# Mutating a minibinder against a DUF6310 protein

The target is a DUF6310 domain-containing protein from Cystobacterineae.

Target sequence: MNGKNFDALQLATRTLWEVKTDNFDTYSPFLRKQAVENQLPGLLYERELARACGFDFKVGVRSAAHKAALIARDDSLDVVVMDWC

Starting minibinder sequence: HLSIDERARRVLAAVAIDKSSEASAQLVVDAVASLSLAELRRFAEVASSTKGFGGELDSDGIFHFAAIDRDGRIPMAVEKRGDTVTARLYDHQ

Predicted starting complex, target first:
Amino acid sequence: MNGKNFDALQLATRTLWEVKTDNFDTYSPFLRKQAVENQLPGLLYERELARACGFDFKVGVRSAAHKAALIARDDSLDVVVMDWC
Amino acid sequence: HLSIDERARRVLAAVAIDKSSEASAQLVVDAVASLSLAELRRFAEVASSTKGFGGELDSDGIFHFAAIDRDGRIPMAVEKRGDTVTARLYDHQ
């Protein structure tokens, strides 16, 4: 595959989503570090792809701790805690 | 005789086939169960330097291991605390 697939497209706002479904609150400190370090490069790459096509880019996560950990590494990411009810 | 580094690399190669399986978790458990702290440190160093894995022997002498998928999620992790080795499989969508 030549490009990267995004998890969702929100047409009304021209936004592409990448969703990380990790149960981050159950991770030890070691696992939290491993997850964020390995997720961040791909997220930054996907953001650049979305911007090149004229789209905003958002990252959906399941917990505030996951959002905080990503933003601590790169505060320019637009990370949203997904509240599914 | 294989060095601990080579044994670790062979375990990681086998786990890489299916990082989320119980069989892969058991391979790691079996590989680390009888290792000394020095050997655990070497295993952890090999894991930490191998793409798709993470490893650490922390200051309390606890061994930590993670398999990491292409999306940066953790399908499986192993800890060794003294003589107790535990593995956990994580369900990621």

All structures and binding outcomes here are a model's predictions, not measurements.

## Round 1: arginine 73 to serine

The binder's loop residue Arg73 hydrogen-bonds to the target's Thr21 and rests against its Asp22. What happens when it shrinks to serine?

Predicted affinity is higher, and the mutation stays. Ser73 only grazes Asp22, but binder Ile74 now meets target Leu31, and binder Asp71 no longer sits near the like-charged target Glu18. The smaller side chain may let the loop settle more comfortably.

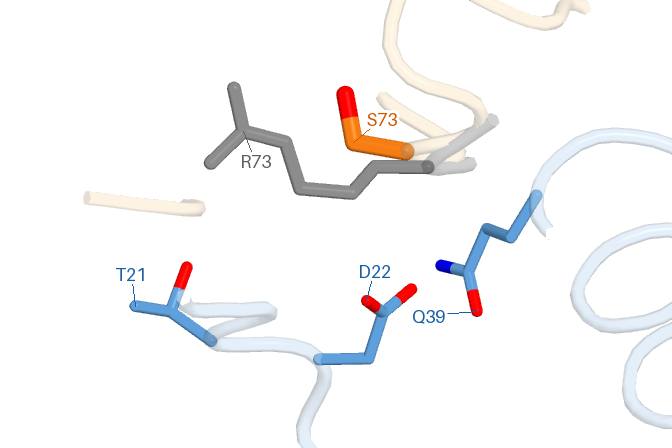
Arginine 73 (gray) to serine (orange), with target Thr21, Asp22 and Gln39 (blue). In every panel, a dashed line is a polar contact in that particular model; the description keeps to bonds found in a majority of the models.

## Round 2: histidine 64 to leucine, alanine 77 to isoleucine, glutamate 79 to alanine

On the binder's strands, His64 lies against target Phe30, Ala77 against target Leu31, and Glu79 brushes target Ser28. What if all three become more hydrophobic?

Predicted binding is much weaker, and the mutations are dropped. The model cannot place the binder confidently. Isoleucine may crowd Leu31, though any of the three could be responsible.

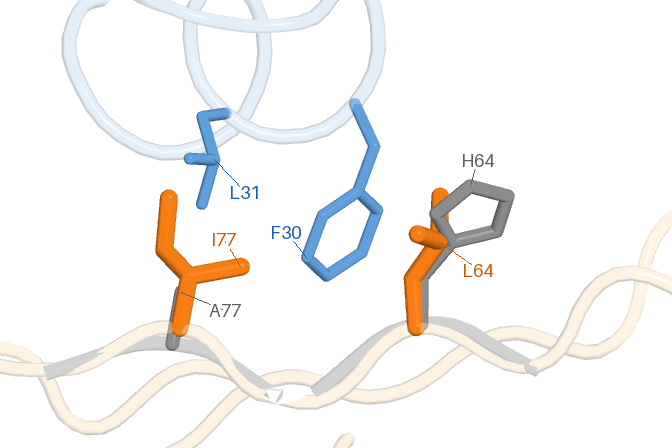
Histidine 64 to leucine and alanine 77 to isoleucine, overlaid on the earlier design's pose, with target Phe30 and Leu31.

## Round 3: serine 73 to asparagine, threonine 86 to arginine, histidine 92 to asparagine

In the binder's loops, Ser73 grazes target Asp22, and His92 skims target Thr21, Asp22 and Tyr27. Binder Thr86, on the fourth strand, has no steady contact. How do two asparagines and an arginine fare?

Together they are expected to reduce affinity, so the round 1 design stands. Asn73 still grazes Asp22, while Asn92 keeps only a light touch on Tyr27. These small shifts do not single out a cause.

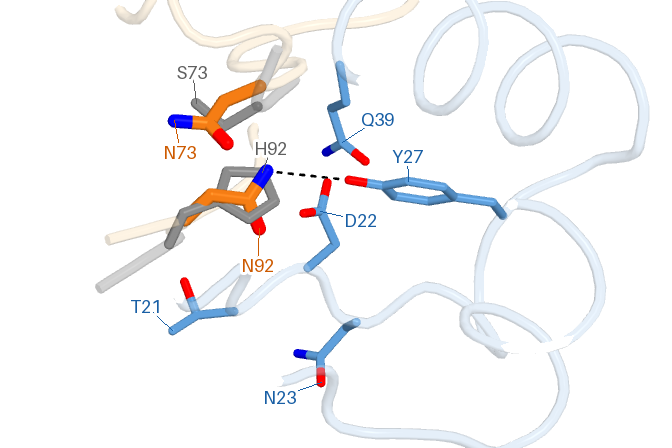
Histidine 92 and serine 73 to asparagine, with target Thr21, Asp22, Asn23, Tyr27 and Gln39.

## Round 4: glycine 72 to serine, glutamate 79 to lysine

The binder's loop residue Gly72 lightly touches target Asp22, Ala35, Asn38 and Gln39, while its Glu79 brushes target Ser28. What comes of adding a side chain at one site and reversing the charge at the other?

By the model, this variant is far less likely to bind, and it is discarded. No reliable pose emerges. The loop may need glycine's small size or backbone freedom, but the charge reversal could also matter.

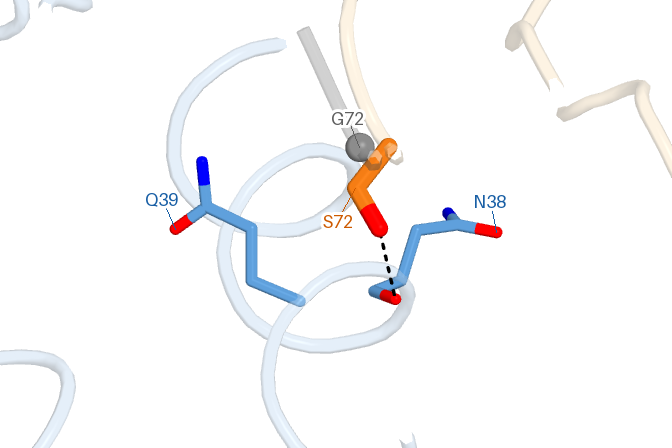
Glycine 72 to serine, with target Asn38 and Gln39.

## Round 5: glycine 55 to phenylalanine, tyrosine 90 to isoleucine

Gly55, on the binder's first strand, just reaches target Phe30, and its loop residue Tyr90 leans on target Tyr27 and Leu31. What if one position gains a ring and the other loses one?

Predicted affinity is lower, and neither mutation is kept. Phe55 still only grazes Phe30, and Ile90 scarcely reaches Leu31. Binder Ile74 loses its packing against Tyr27, although binder Arg88 gains a hydrogen bond to target Thr26. Losing the broad tyrosine ring plausibly loosens this patch.

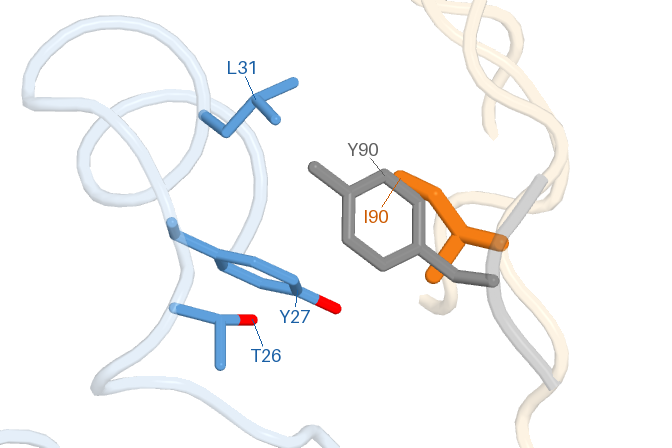
Tyrosine 90 to isoleucine, with target Thr26, Tyr27 and Leu31.

## Round 6: alanine 77 to proline

Ala77, on the binder's third strand, sets its methyl group against target Leu31. How does proline do there?

It is predicted to impair binding severely, so alanine stays. The model finds no convincing complex. Proline lacks a backbone amide hydrogen and restricts backbone angles, so it probably distorts the strand.

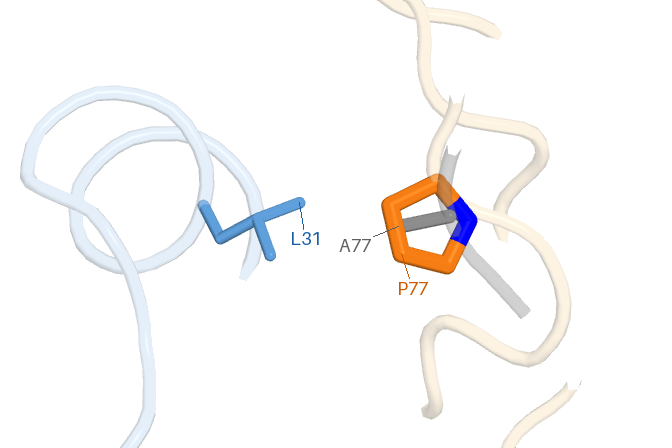
Alanine 77 to proline, with target Leu31.

## Round 7: isoleucine 74 to alanine

The binder's loop residue Ile74 nestles among target Tyr27, Leu31 and Ala35. What does trimming it to alanine do?

Predicted binding is far weaker, and isoleucine is retained. Ala74 still touches Leu31, and both its backbone and binder His92 hydrogen-bond to Tyr27. However, its packing against Tyr27 and Ala35 is gone, as is that of binder Ile68 against target Gln34. The new hydrogen bonds apparently cannot replace buried hydrophobic bulk.

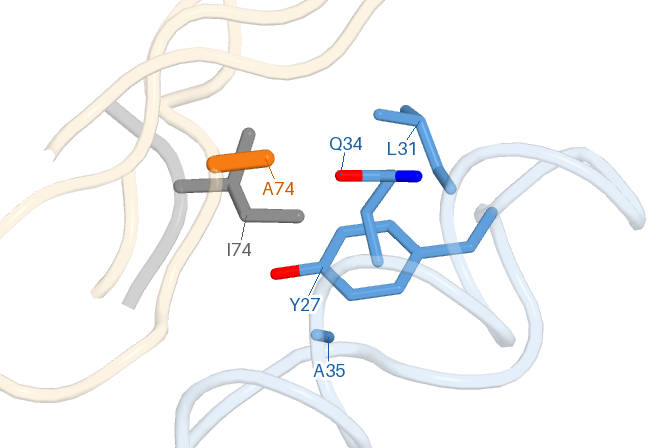
Isoleucine 74 to alanine, with target Tyr27, Leu31, Gln34 and Ala35.

## Round 8: isoleucine 68 to tyrosine, glutamine 93 to asparagine

Ile68, in a binder loop, lies against Gln34 and Asn38 on a target helix, while the binder's terminal Gln93 brushes target Thr21. How do an aromatic ring and a shorter amide fit?

The pair is expected to reduce affinity sharply and is set aside. With no trustworthy pose, the cause is uncertain, but tyrosine may be too bulky beside the helix.

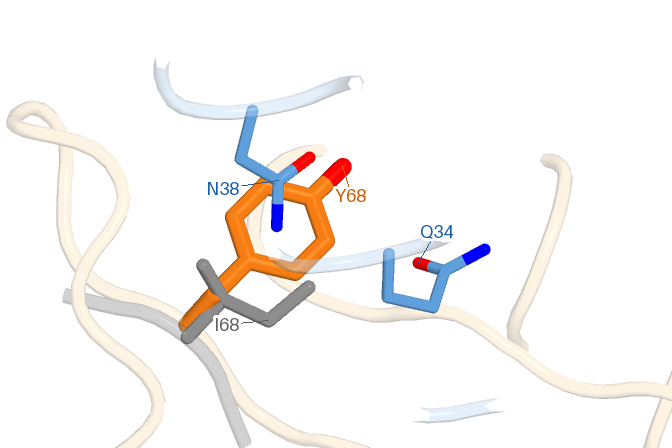
Isoleucine 68 to tyrosine, with target Gln34 and Asn38.

## Round 9: alanine 77 to lysine, glutamate 79 to glutamine

On the binder's third strand, Ala77 contacts target Leu31 and Glu79 skims target Ser28. What if the strand gains a positive charge and loses a negative one?

Binding becomes much less likely, by the model, and both mutations are dropped. The binder has no dependable placement. A long, charged lysine probably suits Leu31 poorly, and the isoleucine and proline variants also fit a preference for alanine here.

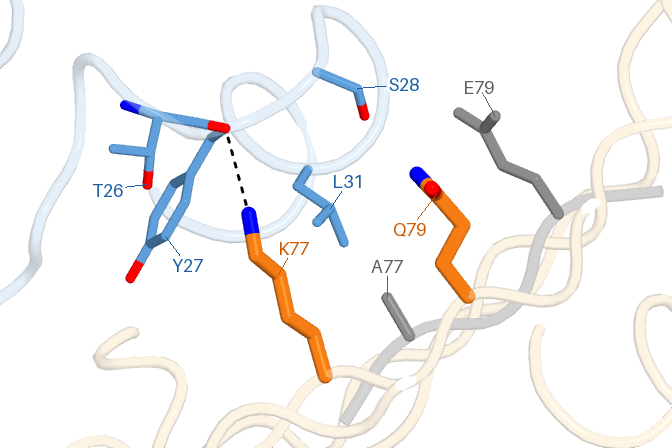
Alanine 77 to lysine and glutamate 79 to glutamine, with target Thr26, Tyr27, Ser28 and Leu31.

## Round 10: alanine 66 to arginine, isoleucine 68 to alanine

Ala66, on the binder's second strand, sits against target Phe30, and binder Ile68 against target Gln34 and Asn38. What happens when the first grows and the second shrinks?

Predicted affinity is far lower, leaving the best design so far unchanged. The model cannot dock this variant with confidence. Arginine may crowd Phe30, alanine may leave the helix uncovered, or both.

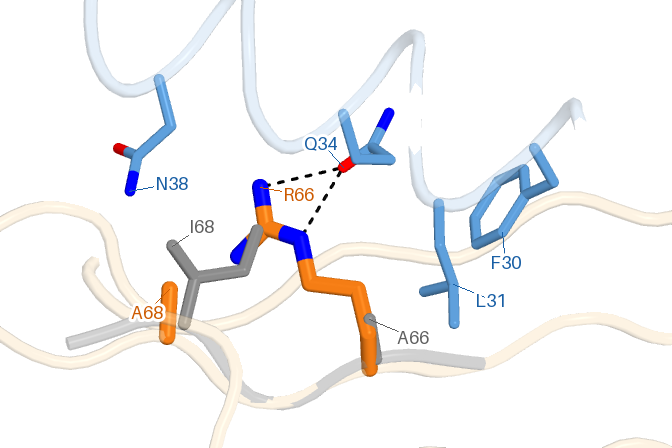
Alanine 66 to arginine and isoleucine 68 to alanine, with target Phe30, Leu31, Gln34 and Asn38.

## Round 11: histidine 64 to tryptophan

His64, on the binder's second strand, rests on target Phe30. How does a larger ring compare?

Predicted binding is weaker, so histidine stays. Trp64 keeps the Phe30 contact and reaches target Ser28, but binder Tyr90 loses its packing against target Leu31. The extra bulk may shift the binder enough to cost a more useful contact.

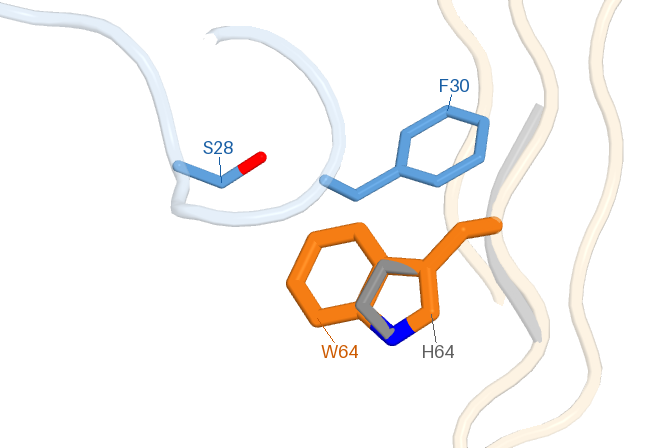
Histidine 64 to tryptophan, with target Ser28 and Phe30.

## Round 12: alanine 66 to serine

The methyl group of binder Ala66 meets target Phe30. What does adding a hydroxyl do?

The mutation is predicted to impair binding and is not kept. Ser66 only grazes target Phe30, Leu31 and Gln34, and binder Ile68 slips off Gln34, although binder His92 gains hydrogen bonds to target Tyr27 and the Asn23 backbone. A polar group likely sits poorly on this hydrophobic patch.

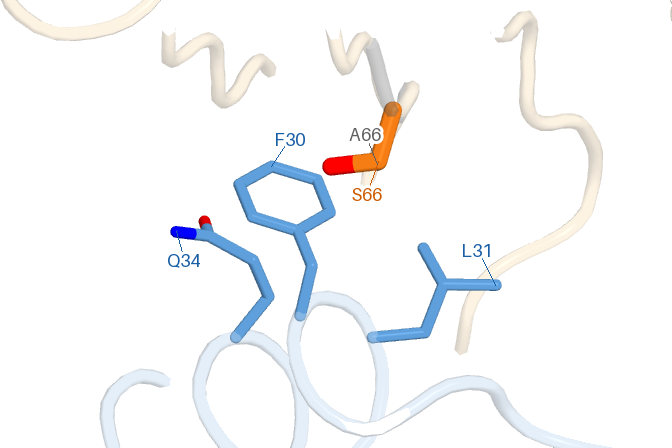
Alanine 66 to serine, with target Phe30, Leu31 and Gln34.

## Round 13: glycine 54 to phenylalanine

Gly54, on the binder's first strand, lightly touches target Phe30 and Gln34. What if it carries a phenyl ring?

Predicted affinity is much lower, and glycine remains. Phe54 does press against both residues, and new contacts form elsewhere with target Asn23, Thr26 and Tyr27. But binder Ala66 loses its packing against Phe30, and binder Ile68 against Gln34. The ring seems to displace contacts worth more than those it adds.

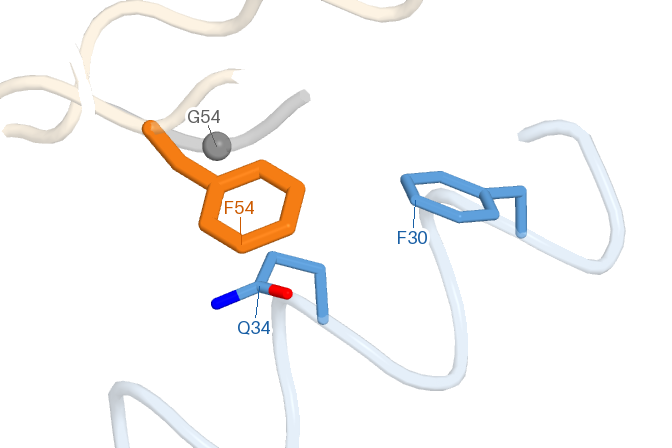
Glycine 54 to phenylalanine, with target Phe30 and Gln34.

## Round 14: glutamate 56 to arginine, alanine 66 to valine, isoleucine 68 to glutamate

The binder's strand residues Glu56 and Ala66 both contact target Phe30, while its Ile68 covers target Gln34 and Asn38. How do a reversed charge, a branched side chain and a new acid fare?

They are expected to reduce affinity greatly and are discarded. No credible pose is found. Valine may be too large, or glutamate too polar, but the three effects cannot be separated.

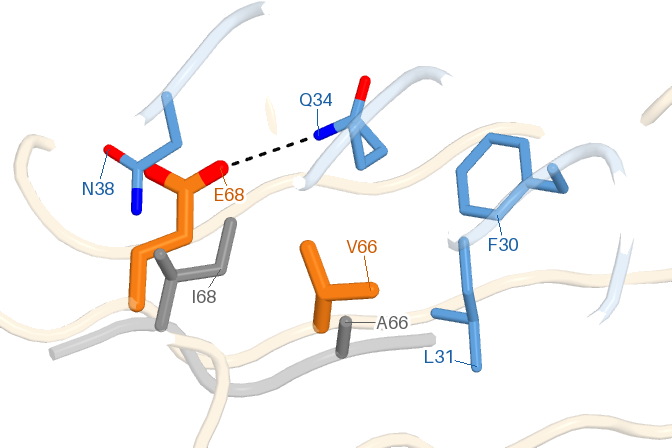
Isoleucine 68 to glutamate and alanine 66 to valine, with target Phe30, Leu31, Gln34 and Asn38.

## Round 15: phenylalanine 53 to lysine, glutamate 79 to alanine

Phe53, on the binder's first strand, just reaches target Gln34, as binder Glu79 does target Ser28. What follows from changing these peripheral residues?

By the model, the variant is far less likely to bind, so the round 1 design continues. Its placement is uncertain, and the light original contacts do not explain the drop. Every variant lacking Glu79 has fared badly, though always alongside other mutations.

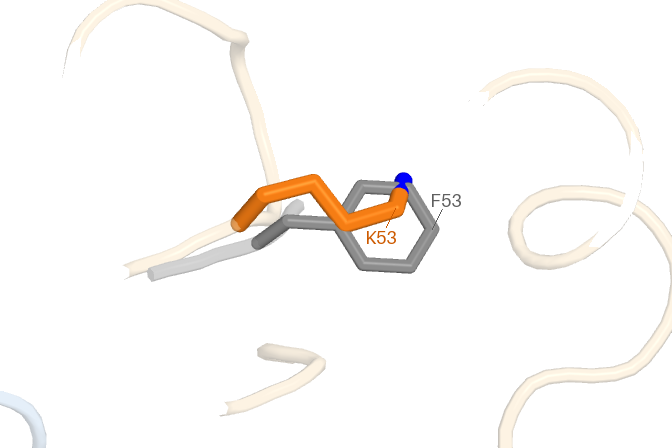
Phenylalanine 53 to lysine, with no target residue near enough to draw.

## Round 16: aspartate 71 to glutamate, histidine 92 to asparagine

In the binder's loops, Asp71 makes a backbone hydrogen bond to target Lys20, and His92 skims target Thr21, Asp22 and Tyr27. What do a longer acid and a small amide bring?

The pair is predicted to improve binding and joins the best design so far. Glu71 keeps the backbone bond and adds a salt bridge to Lys20, despite lying near target Glu18. Asn92 rests on Asp22 and hydrogen-bonds to Tyr27, to the backbone of target Asn23 and, through its own backbone, to Thr21. Binder Ser73 gains a hydrogen bond to Asp22, while binder Ile74 loses its packing against target Leu31.

This polar network probably explains the gain. Asn92 forms no such network in round 3, so its value seems to depend on the surrounding residues.

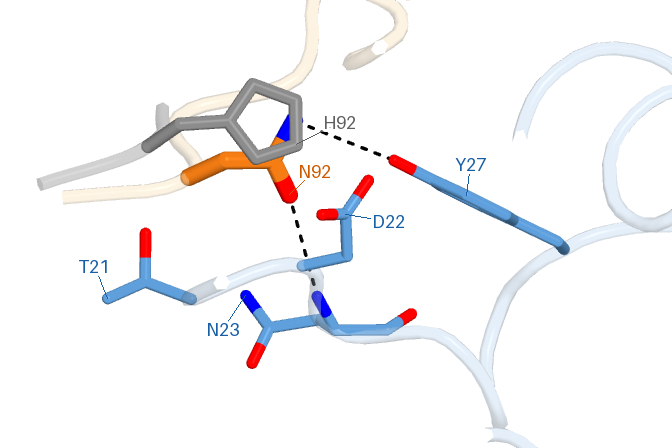
Histidine 92 to asparagine, with target Thr21, Asp22, Asn23 and Tyr27.

## Round 17: phenylalanine 53 to histidine, glutamate 56 to threonine, arginine 70 to serine

On the binder's first strand, Phe53 grazes target Gln34 and Glu56 lies against target Phe30. Its loop residue Arg70 has no steady target contact. What if all three get smaller?

Predicted binding is stronger, and all three are kept. His53 and Thr56 retain the old contacts, and Ser70 still has no steady partner. Binder Ile74 regains target Leu31 and adds a backbone hydrogen bond to target Tyr27, while binder Tyr90 now meets target Thr26. Uncharged threonine may suit Phe30 better, but no single mutation can take the credit.

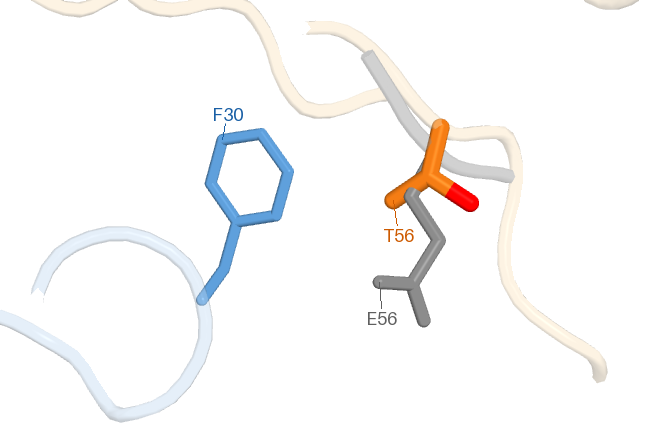
Glutamate 56 to threonine, with target Phe30.

## The final design

The round 17 design is the best overall, with far higher predicted affinity than the start. It combines the mutations from rounds 1, 16 and 17.

Final sequence: HLSIDERARRVLAAVAIDKSSEASAQLVVDAVASLSLAELRRFAEVASSTKGHGGTLDSDGIFHFAAIDSEGSIPMAVEKRGDTVTARLYDNQ

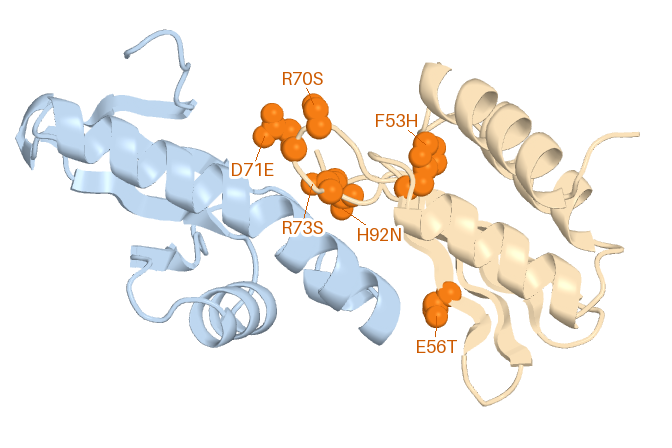
The final complex, with the target pale blue, the binder pale orange and side chains that differ from the start as orange spheres.

## What this target wants from a binder

The predictions favor a close, largely nonpolar fit around target Tyr27, Phe30 and Leu31. On the binder, that means small alanines at 66 and 77, a bulky aliphatic Ile74 and probably an aromatic Tyr90. Moderately sized His64 and Thr56 flank Phe30, while binder Ile68 covers target Gln34 and Asn38.

Along the target's stretch from Lys20 to Asn23, they favor polar partners on the binder: a small Ser73, and the combination of an acidic Glu71 that reaches Lys20 with a hydrogen-bonding Asn92.

They disfavor large rings at binder positions 54 and 64, a hydroxyl at 66, proline at 77 and trimming Ile74 to alanine. Keeping binder Ile68, Gly72 and Glu79, and avoiding charge at 66 and 77, also looks prudent, though that evidence comes only from combined mutations. In these predictions, added bulk tends not to pay when it disturbs the packing already in place.